Nanobody against a DUF6188 family protein from Thermocrispum: what each mutation does

The site on this target is a problem of charge. Acidic side chains crowd the surface, a few arginines and a lysine sit among them, and the greasy patches between are small. A binder has to place opposite charges where they can meet, avoid setting like against like, and still find enough nonpolar surface to pack on. The binder here is a nanobody, a single antibody domain that reaches its target mainly through three loops, CDR1, CDR2 and CDR3. The binding effects and contacts described on this page all come from structure prediction; none has been measured.

Target, DUF6188 family protein (the sequence may be one domain of it): MDLGVAGQFIAEATGEFALVVRTDGGVEVRVESDFTVSGNRGTVTYSPDTITDSTVFNWLVGKRIIAAVVDDAGALTMTLADGTKISVPPDEEFEAWTLAGPGARKIVSMPGGELTVFSGDK
Starting nanobody: QVQLQESGGGLVQPGGSLRLSCAASGSIFGISTMGWYRQAPGKQRELVAAITSSGRAHYADSVKGRFTISRDNAKNTVYLQMNSLKPEDTAVYYCTADPFLVSTRYWGQGTQVTVSS

Structure prediction before any mutation:
């Protein structure tokens, strides 16, 4: 599933027991489970439990999103123009990530990776 | 209108326990990550604990193993159970709500916790 955010820029990226990305297109992606950031800096896996500094992801601000797609298992991959990838596997117990957008758009990665989709426009 | 009301603060001896409560008014509780911050005199406000809308709890290292955050969705209330309290836990404790699609975090008035012999 394509999340429809390609071409948008990251306007805000914060980290307080989560990664929260807000785009210039009015979209928020909130990651509340383990995730991986890979690119020129190598690969780092983050656990939300270790993210207590709101500024740790400020370096993402201003980057352009090339793709944001969800596979059949419910794993999210967000690719940025600089080659950065943010990868979020599904979580067995919790909602791994949530997208909220204009027009009451909402997509939730349910426990086990199934998606619940709320569309303001069908 | 969203309002957050903390209670349960007070004076306690080192090693003691307190339970903070935060009741939320309005409809945002179920779509929010609920949290506790604290601010000691002359210090910056710091994140203590948070609990997601799905019930996943997170803690700062300084309180892990001593504090427990929980939520009761039927009562729109979040709790912070604070055990083995230390003088360095002395602060004003603030309840927060962080709903989806809102850049603004909502804050309570704060409740004073003082750990002193």
């Amino acid at each position: 599933m394509d999340l429809g955010v390609a071409g948008q820029f990251i306007a805000e990226a914060t980290g307080e027991f989560a990664l929260v990305v807000r785009t210039d297109g009015g979209v928020e992606v909130r990651v509340e489970s383990d995730f991986t950031v890979s690119g020129n800096r190598g690969t780092v896996t983050y656990s939300p439990d270790t993210i207590t500094d709101s500024t740790v992801f400020n370096w993402l601000v201003g980057k352009r999103i090339i793709a944001a797609v969800v596979d059949d298992a419910g794993a999210l991959t967000m690719t940025l123009a600089d080659g950065t990838k943010i990868s979020v596997p599904p979580d067995e117990e919790f909602e791994a990530w949530t997208l909220a957008g204009p027009g009451a758009r909402k997509i939730v990665s349910m426990p086990g990776g199934e998606l619940t989709v709320f569309s303001g426009d069908k | 209108q969203v309002q957050l009301q903390e209670s349960g603060g007070g004076l306690v001896q080192p090693g003691g326990s307190l339970r903070l409560s935060c009741a939320a008014s309005g409809s945002i509780f179920g779509i929010s990550t609920m949290g506790w911050y604290r601010q000691a005199p002359g210090k910056q406000r710091e994140l203590v604990a948070a609990i997601t809308s799905s019930g996943r709890a997170h803690y700062a290292d300084s309180v892990k193993g001593r504090f427990t955050i929980s939520r009761d969705n039927a009562k729109n209330t979040v709790y912070l159970q604070m055990n083995s309290l230390k003088p360095e836990d002395t602060a004003v404790y603030y309840c927060t709500a962080d709903p989806f699609l809102v850049s603004t975090r909502y804050w309570g008035q704060g409740t004073q916790v003082t750990v002193s012999s």

Residues are numbered sequentially along each chain as shown, not by an antibody scheme. On the target, the acids include Glu12, Glu16, Glu28, Glu32, Asp34, Asp49, Asp91 and Glu95; the bases are Arg22, Arg30 and Lys106; Phe17, Pro48 and Phe94 offer nonpolar surface. The starting nanobody has no reliably modelled placement on the target, so its own contacts cannot be described. Each round changes the best design so far, called the reference, and is compared with it.

Round 1 tries L101I, in CDR3 of the nanobody. The mutation brings a predicted loss, and the reference stays as it is. Leucine and isoleucine are equally greasy and differ only in where the side chain branches. Neither version gives a trustworthy model of the complex, so there are no contacts to explain the result.

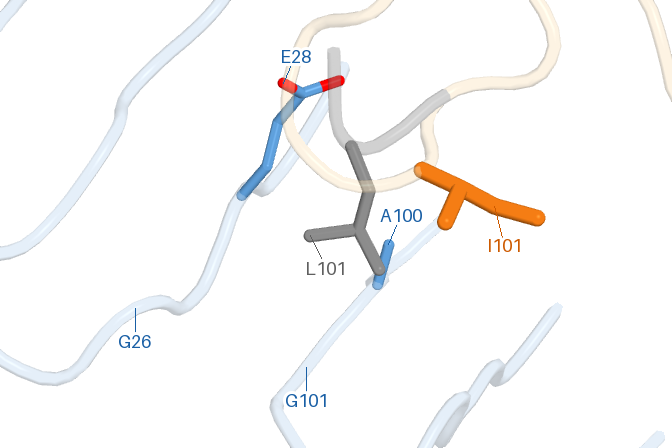
L101I in the nanobody, with the old side chain in gray, the new one in orange and the target's Gly26, Glu28, Ala100 and Gly101 in blue. These views use one predicted model apiece and draw its polar contacts as dashes; the text counts only contacts that most of the models share.

Round 2 combines A50M in CDR2 with F100E in CDR3. The pair gives a large predicted gain and becomes the reference. A dependable interface now appears in the model: the nanobody's Met50 rests against the target's Phe17, while its Glu100 lies against Ala100 and forms a salt bridge with Lys106. A longer nonpolar side chain beside an aromatic ring and an acid beside a lysine are both sensible matches, which probably helps, but the round does not show how much each mutation contributes.

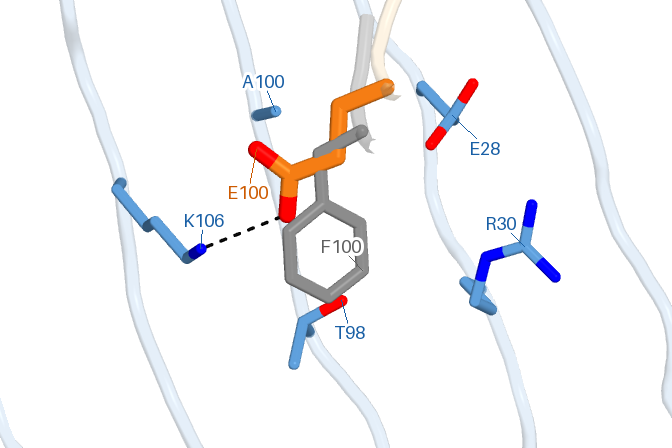
F100E in the nanobody, near the target's Glu28, Arg30, Thr98, Ala100 and Lys106.

Round 3 tests H58L in CDR2 together with D98L in CDR3. Computed binding goes down sharply, so the reference is kept. In the reference, His58 touches the target's Phe17, Pro48 and Asp49 and hydrogen-bonds to Asp49, whereas Asp98 has no lasting contact with the target. With both leucines in place, the modelled interface can no longer be trusted. Leucine's side chain cannot hydrogen-bond to Asp49, which may be part of the trouble, though the two mutations are not separated.

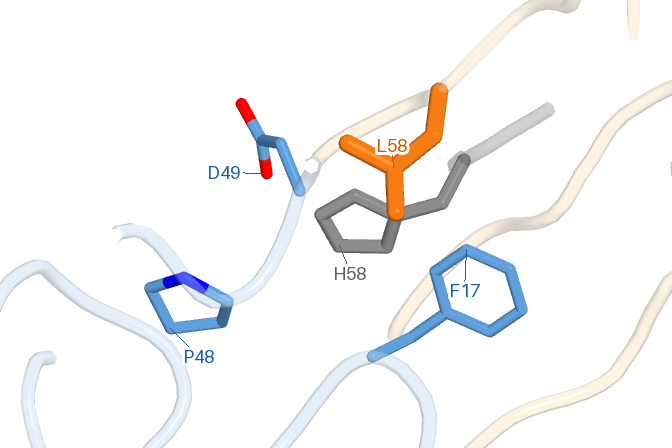
H58L in the nanobody, near the target's Phe17, Pro48 and Asp49.

Round 4 returns to position 101 with L101A. It is predicted to be damaging, and the reference does not change. Leu101 packs against the target's Ala100 and Gly101, and its backbone hydrogen-bonds to Glu28. Alanine keeps the backbone bond but loses the packing. The likely reason for the loss is simply that alanine is too small to cover that nonpolar surface.

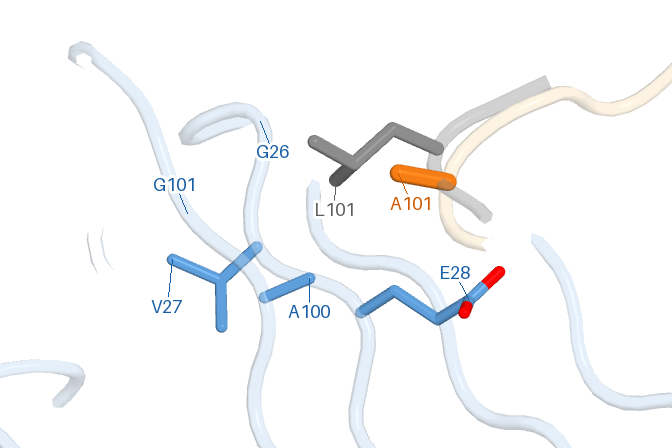
L101A in the nanobody, near the target's Gly26, Val27, Glu28, Ala100 and Gly101.

Round 5 pairs L101M with R105Y, both in CDR3. The predicted effect is strongly negative, and the reference stands. Before the change, Leu101 makes the contacts just described and Arg105 forms a salt bridge with the target's Glu16. Afterwards neither position has a dependable contact. Tyrosine cannot replace arginine's positive charge, a plausible cause, but this round alone cannot say which mutation does the harm.

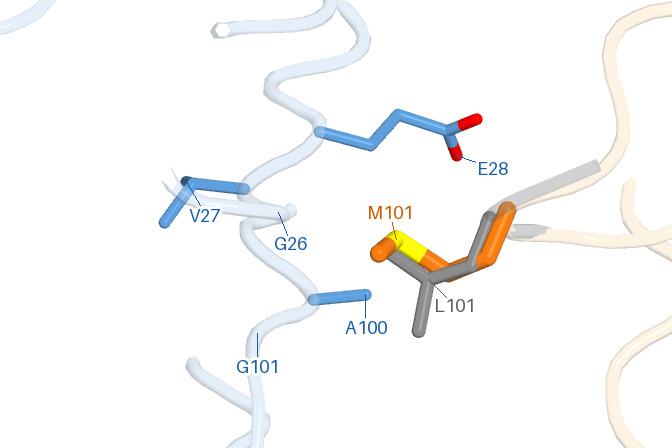
L101M in the nanobody, near the target's Gly26, Val27, Glu28, Ala100 and Gly101.

Round 6 makes R105Y on its own. This too is a large predicted loss, and the reference is retained. The salt bridge from Arg105 to the target's Glu16 goes, and with it any confident placement of the nanobody. Losing a positive charge that faces an acid is the probable reason. The result also shows that R105Y is enough by itself to cause a severe loss, which leaves the effect of methionine at position 101 unknown.

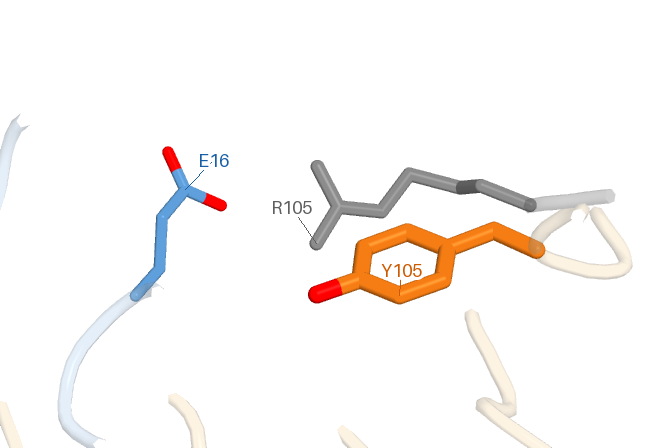
R105Y in the nanobody, near the target's Glu16.

Round 7 replaces the acid at position 100 with an amide, E100N. The mutation is predicted to be deleterious, and the reference carries on unchanged. Glu100's salt bridge with the target's Lys106 and its contact with Ala100 disappear; Asn100 instead hydrogen-bonds to Arg30 and lies against it. Elsewhere, the nanobody's Ser53 gains a hydrogen bond to Glu95, and Ser54 gains contact with Phe94 and a hydrogen bond to the backbone of Glu95. These additions do not make up the difference, perhaps because neutral asparagine cannot pair with the charge on Lys106.

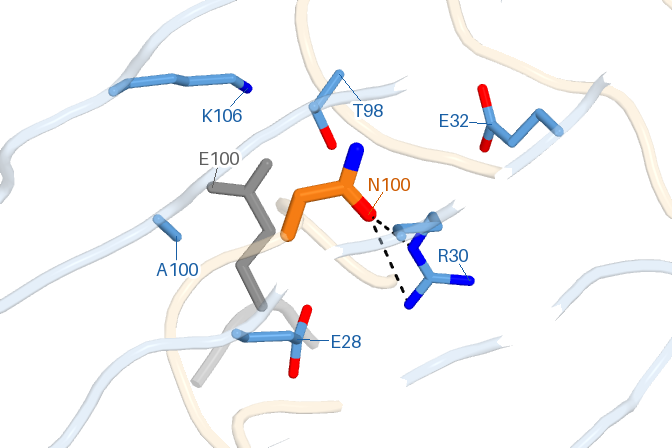
E100N in the nanobody, near the target's Glu28, Arg30, Glu32, Thr98, Ala100 and Lys106.

Round 8 makes H58N in CDR2. Computed binding goes up, and the design with Asn58 becomes the reference. At the position itself the contacts shrink: His58 touches the target's Phe17, Pro48 and Asp49 and hydrogen-bonds to Asp49, while Asn58 keeps only the packing on Phe17 and Asp49. The gains lie nearby, where the nanobody's Arg56 now hydrogen-bonds to Ser33 and its Lys64 forms a salt bridge with Asp49. One reading is that the smaller side chain leaves room for these neighbors to engage.

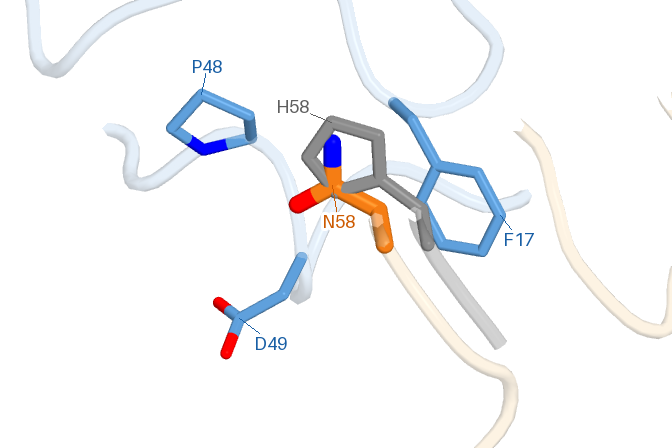
H58N in the nanobody, near the target's Phe17, Pro48 and Asp49.

Round 9 introduces S53R, also in CDR2. It is predicted to be advantageous, and Arg53 is carried forward in the new reference. Its own contact does not explain why: Ser53 has no lasting contact, and Arg53 sits near the target's Lys106, a like charge. Around it, the nanobody's Thr33 gains a hydrogen bond to Glu32, Ser54 one to the backbone of Glu95, and Arg56 a salt bridge with Asp34, while Leu101 gives up its packing on Gly101. An added positive charge may suit the acidic site as a whole, even with a lysine close by.

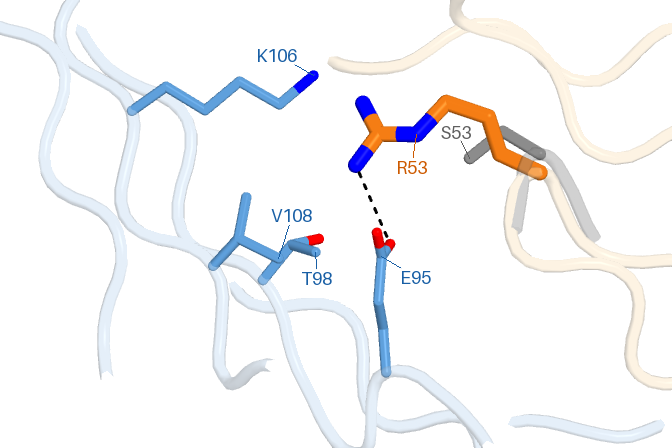
S53R in the nanobody, near the target's Glu95, Thr98, Lys106 and Val108.

Round 10 puts a lysine in CDR1 with T33K. A large predicted loss follows, and the reference holds. Thr33 hydrogen-bonds to the target's Glu32; Lys33 instead bonds to the backbone of Glu16 and comes close to Arg30. The nanobody's Ser32 picks up contacts with Arg30, and Asn58 gains a hydrogen bond to Asp49 but loses its packing on Pro48 and Asp49. Repulsion between Lys33 and Arg30 is a reasonable suspect.

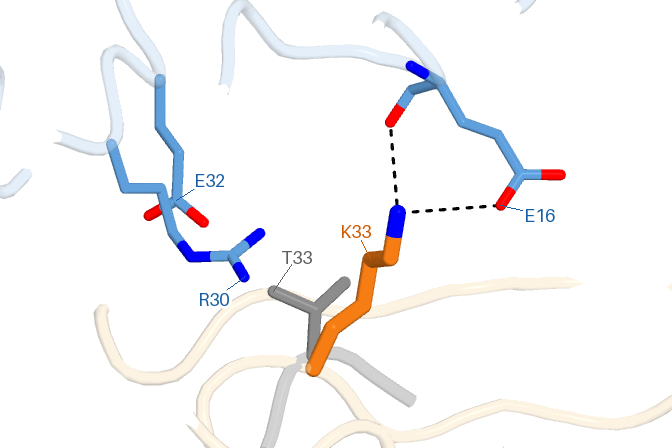
T33K in the nanobody, near the target's Glu16, Arg30 and Glu32.

Round 11 joins E100D and S103T in CDR3. The combination is predicted to be highly damaging, so the reference is kept. Asp100 preserves the salt bridge with the target's Lys106. Ser103, however, loses its hydrogen bond to Glu12 when it becomes threonine, which packs on Arg22 instead, and the backbone hydrogen bond from Val102 to Arg22 is lost. A new salt bridge between the nanobody's Asp98 and Arg30 does not compensate. The lost hydrogen bonds may matter, but the mutations are not tested apart.

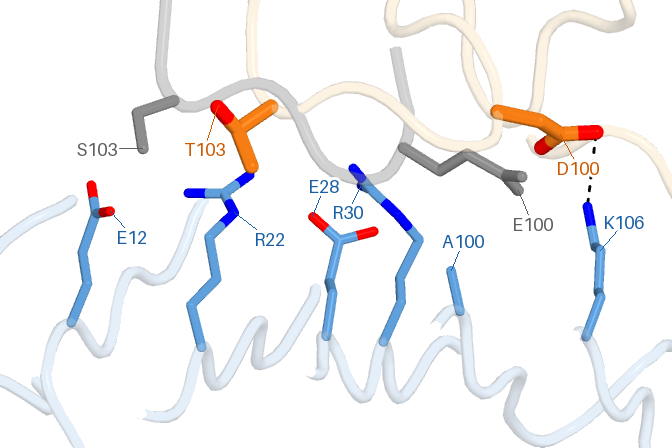
E100D and S103T in the nanobody, near the target's Glu12, Arg22, Glu28, Arg30, Ala100 and Lys106.

Round 12 makes the small change S54T in CDR2. The predicted effect is negative, and strongly so; the reference remains. Ser54 packs on the target's Glu95 and hydrogen-bonds to its backbone. Thr54 still packs there but loses the hydrogen bond, while Asp98 again gains a salt bridge with Arg30. Threonine also carries a hydroxyl, so its extra bulk may be what disturbs the fit.

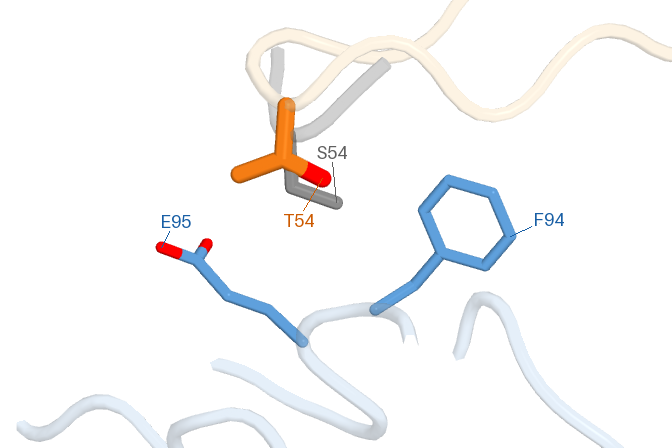
S54T in the nanobody, near the target's Phe94 and Glu95.

Round 13 changes two CDR2 positions at once, R56I and N58D. Computed binding falls a long way, and the reference is unchanged. Arg56 is the busiest residue in the interface: it forms salt bridges with the target's Asp34 and Asp91, hydrogen-bonds to Ser33 and the backbone of Glu32, and packs on Pro48 and Phe94. Asn58 packs on Phe17, Pro48 and Asp49. The double mutant has no reliable interface. Isoleucine cannot pair with those acids, a likely contributor, but the share owed to Asp58 is unknown.

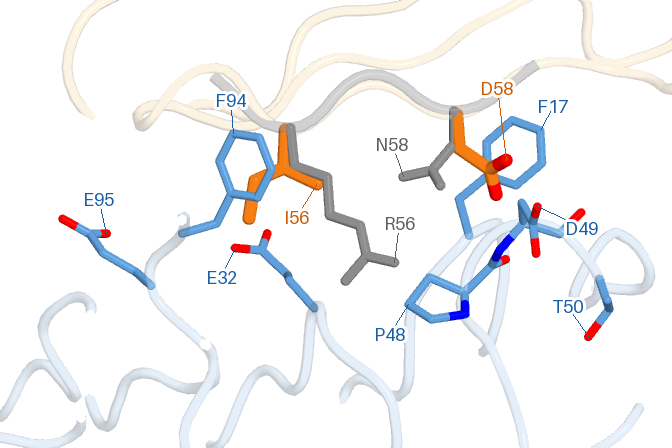
R56I and N58D laid onto the earlier design's pose, near the target's Phe17, Glu32, Pro48, Asp49, Thr50, Phe94 and Glu95.

Round 14 reverses the charge at position 53 with R53D. This is predicted to be severely damaging, and Arg53 stays in the reference. On paper, aspartate should suit the nearby Lys106 better than arginine does, yet the model loses its confident interface. The local contact does not explain this; an extra negative charge may simply be unwelcome at so acidic a site.

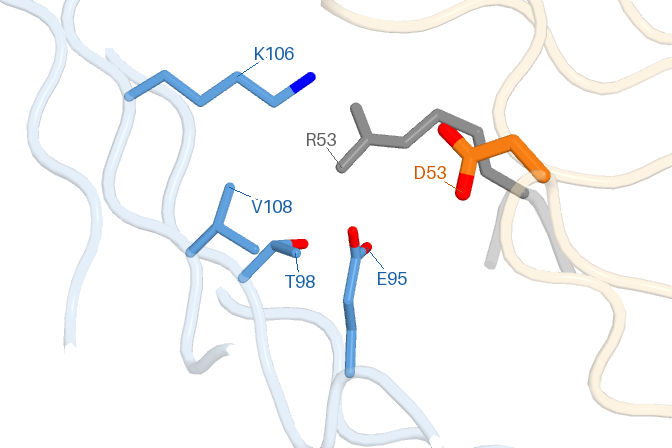
R53D laid onto the earlier design's pose, near the target's Glu95, Thr98, Lys106 and Val108.

Round 15 pairs S54T with R56K. The outcome is a large predicted loss, and the reference is retained. The contacts of Ser54 with Glu95, and all those of Arg56, give way to a model without a trustworthy interface. Since S54T alone already brings a large predicted loss, the result says little about lysine at position 56, even though it keeps the positive charge.

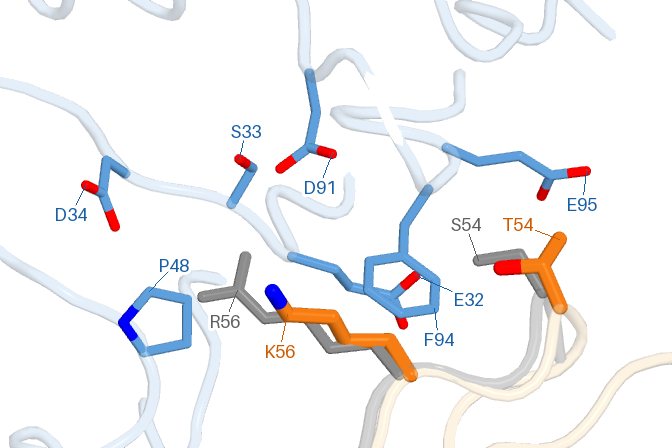
R56K and S54T laid onto the earlier design's pose, near the target's Glu32, Ser33, Asp34, Pro48, Asp91, Phe94 and Glu95.

Round 16 tries T52D in CDR2. The mutation is predicted to be strongly deleterious, and the reference keeps Thr52. That threonine packs on the target's Glu32; with aspartate, no dependable contact survives. Two negative charges brought together would be expected to repel, which fits the result.

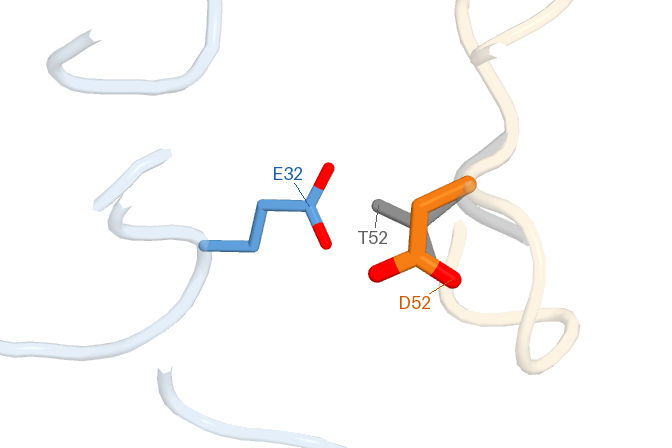
T52D laid onto the earlier design's pose, near the target's Glu32.

Round 17 combines M50A and N58H, restoring the starting residue at both positions. Computed binding drops steeply, and the reference stands. Ala50 still touches the target's Phe17 but not Glu16, and His58 recovers a hydrogen bond to Asp49. Meanwhile Arg56 loses its salt bridge with Asp34 and its packing on Pro48, and Lys64 loses its salt bridge with Asp49. The weakened charge pairing probably counts for more than the bond His58 regains, though the two mutations are not separated.

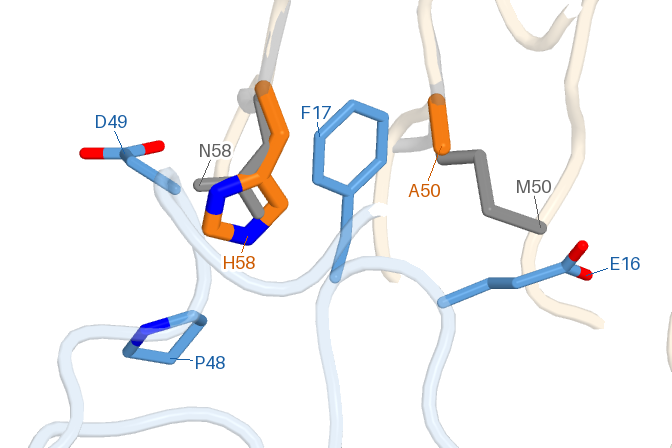
N58H and M50A in the nanobody, near the target's Glu16, Phe17, Pro48 and Asp49.

The best design overall is the reference that emerges from round 9. It carries A50M, S53R, H58N and F100E, and its predicted gain over the starting nanobody is large, with a confidently modelled interface.

Best nanobody: QVQLQESGGGLVQPGGSLRLSCAASGSIFGISTMGWYRQAPGKQRELVAMITRSGRANYADSVKGRFTISRDNAKNTVYLQMNSLKPEDTAVYYCTADPELVSTRYWGQGTQVTVSS

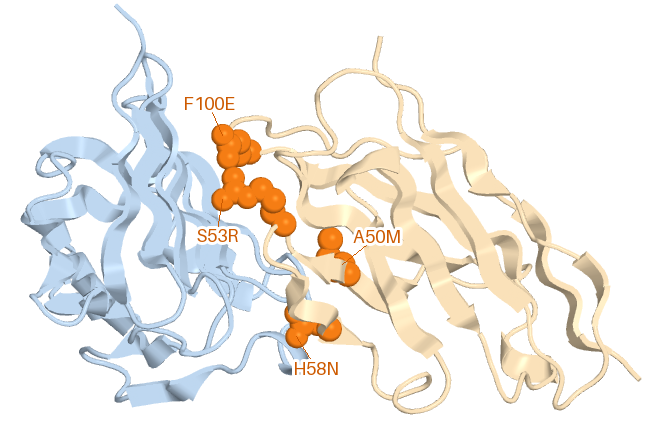
The whole complex of the best design, target in pale blue and nanobody in pale orange, with the side chains that differ from the start shown as orange spheres.

What the predictions favor for this target is a binder that meets its acids with well-placed positive charge and keeps small polar side chains where space is tight. Arg105, facing Glu16, has the clearest support, since its loss alone is severe. Arg56 reaches several acids at once and looks central, but it is only tested alongside other mutations. Arginine at 53 is favored over both serine and aspartate, for reasons the contacts leave open. Position 100 wants an acid to face Lys106: glutamate is favored over asparagine, while aspartate is tested only with S103T. Leucine at 101 is favored over alanine, and over isoleucine in the starting design. Thr33, Thr52 and Ser54 are best left alone, and even one extra methyl group at 54 is predicted to cost a great deal. Asparagine is favored over histidine at 58, and methionine at 50 looks useful beside Phe17, though it is never tested by itself. The things to avoid are a new acid beside Glu32, a lysine at 33 near Arg30, and the assumption that a new contact makes up for a lost one: the Asp98 to Arg30 salt bridge appears in three variants, all with large predicted losses.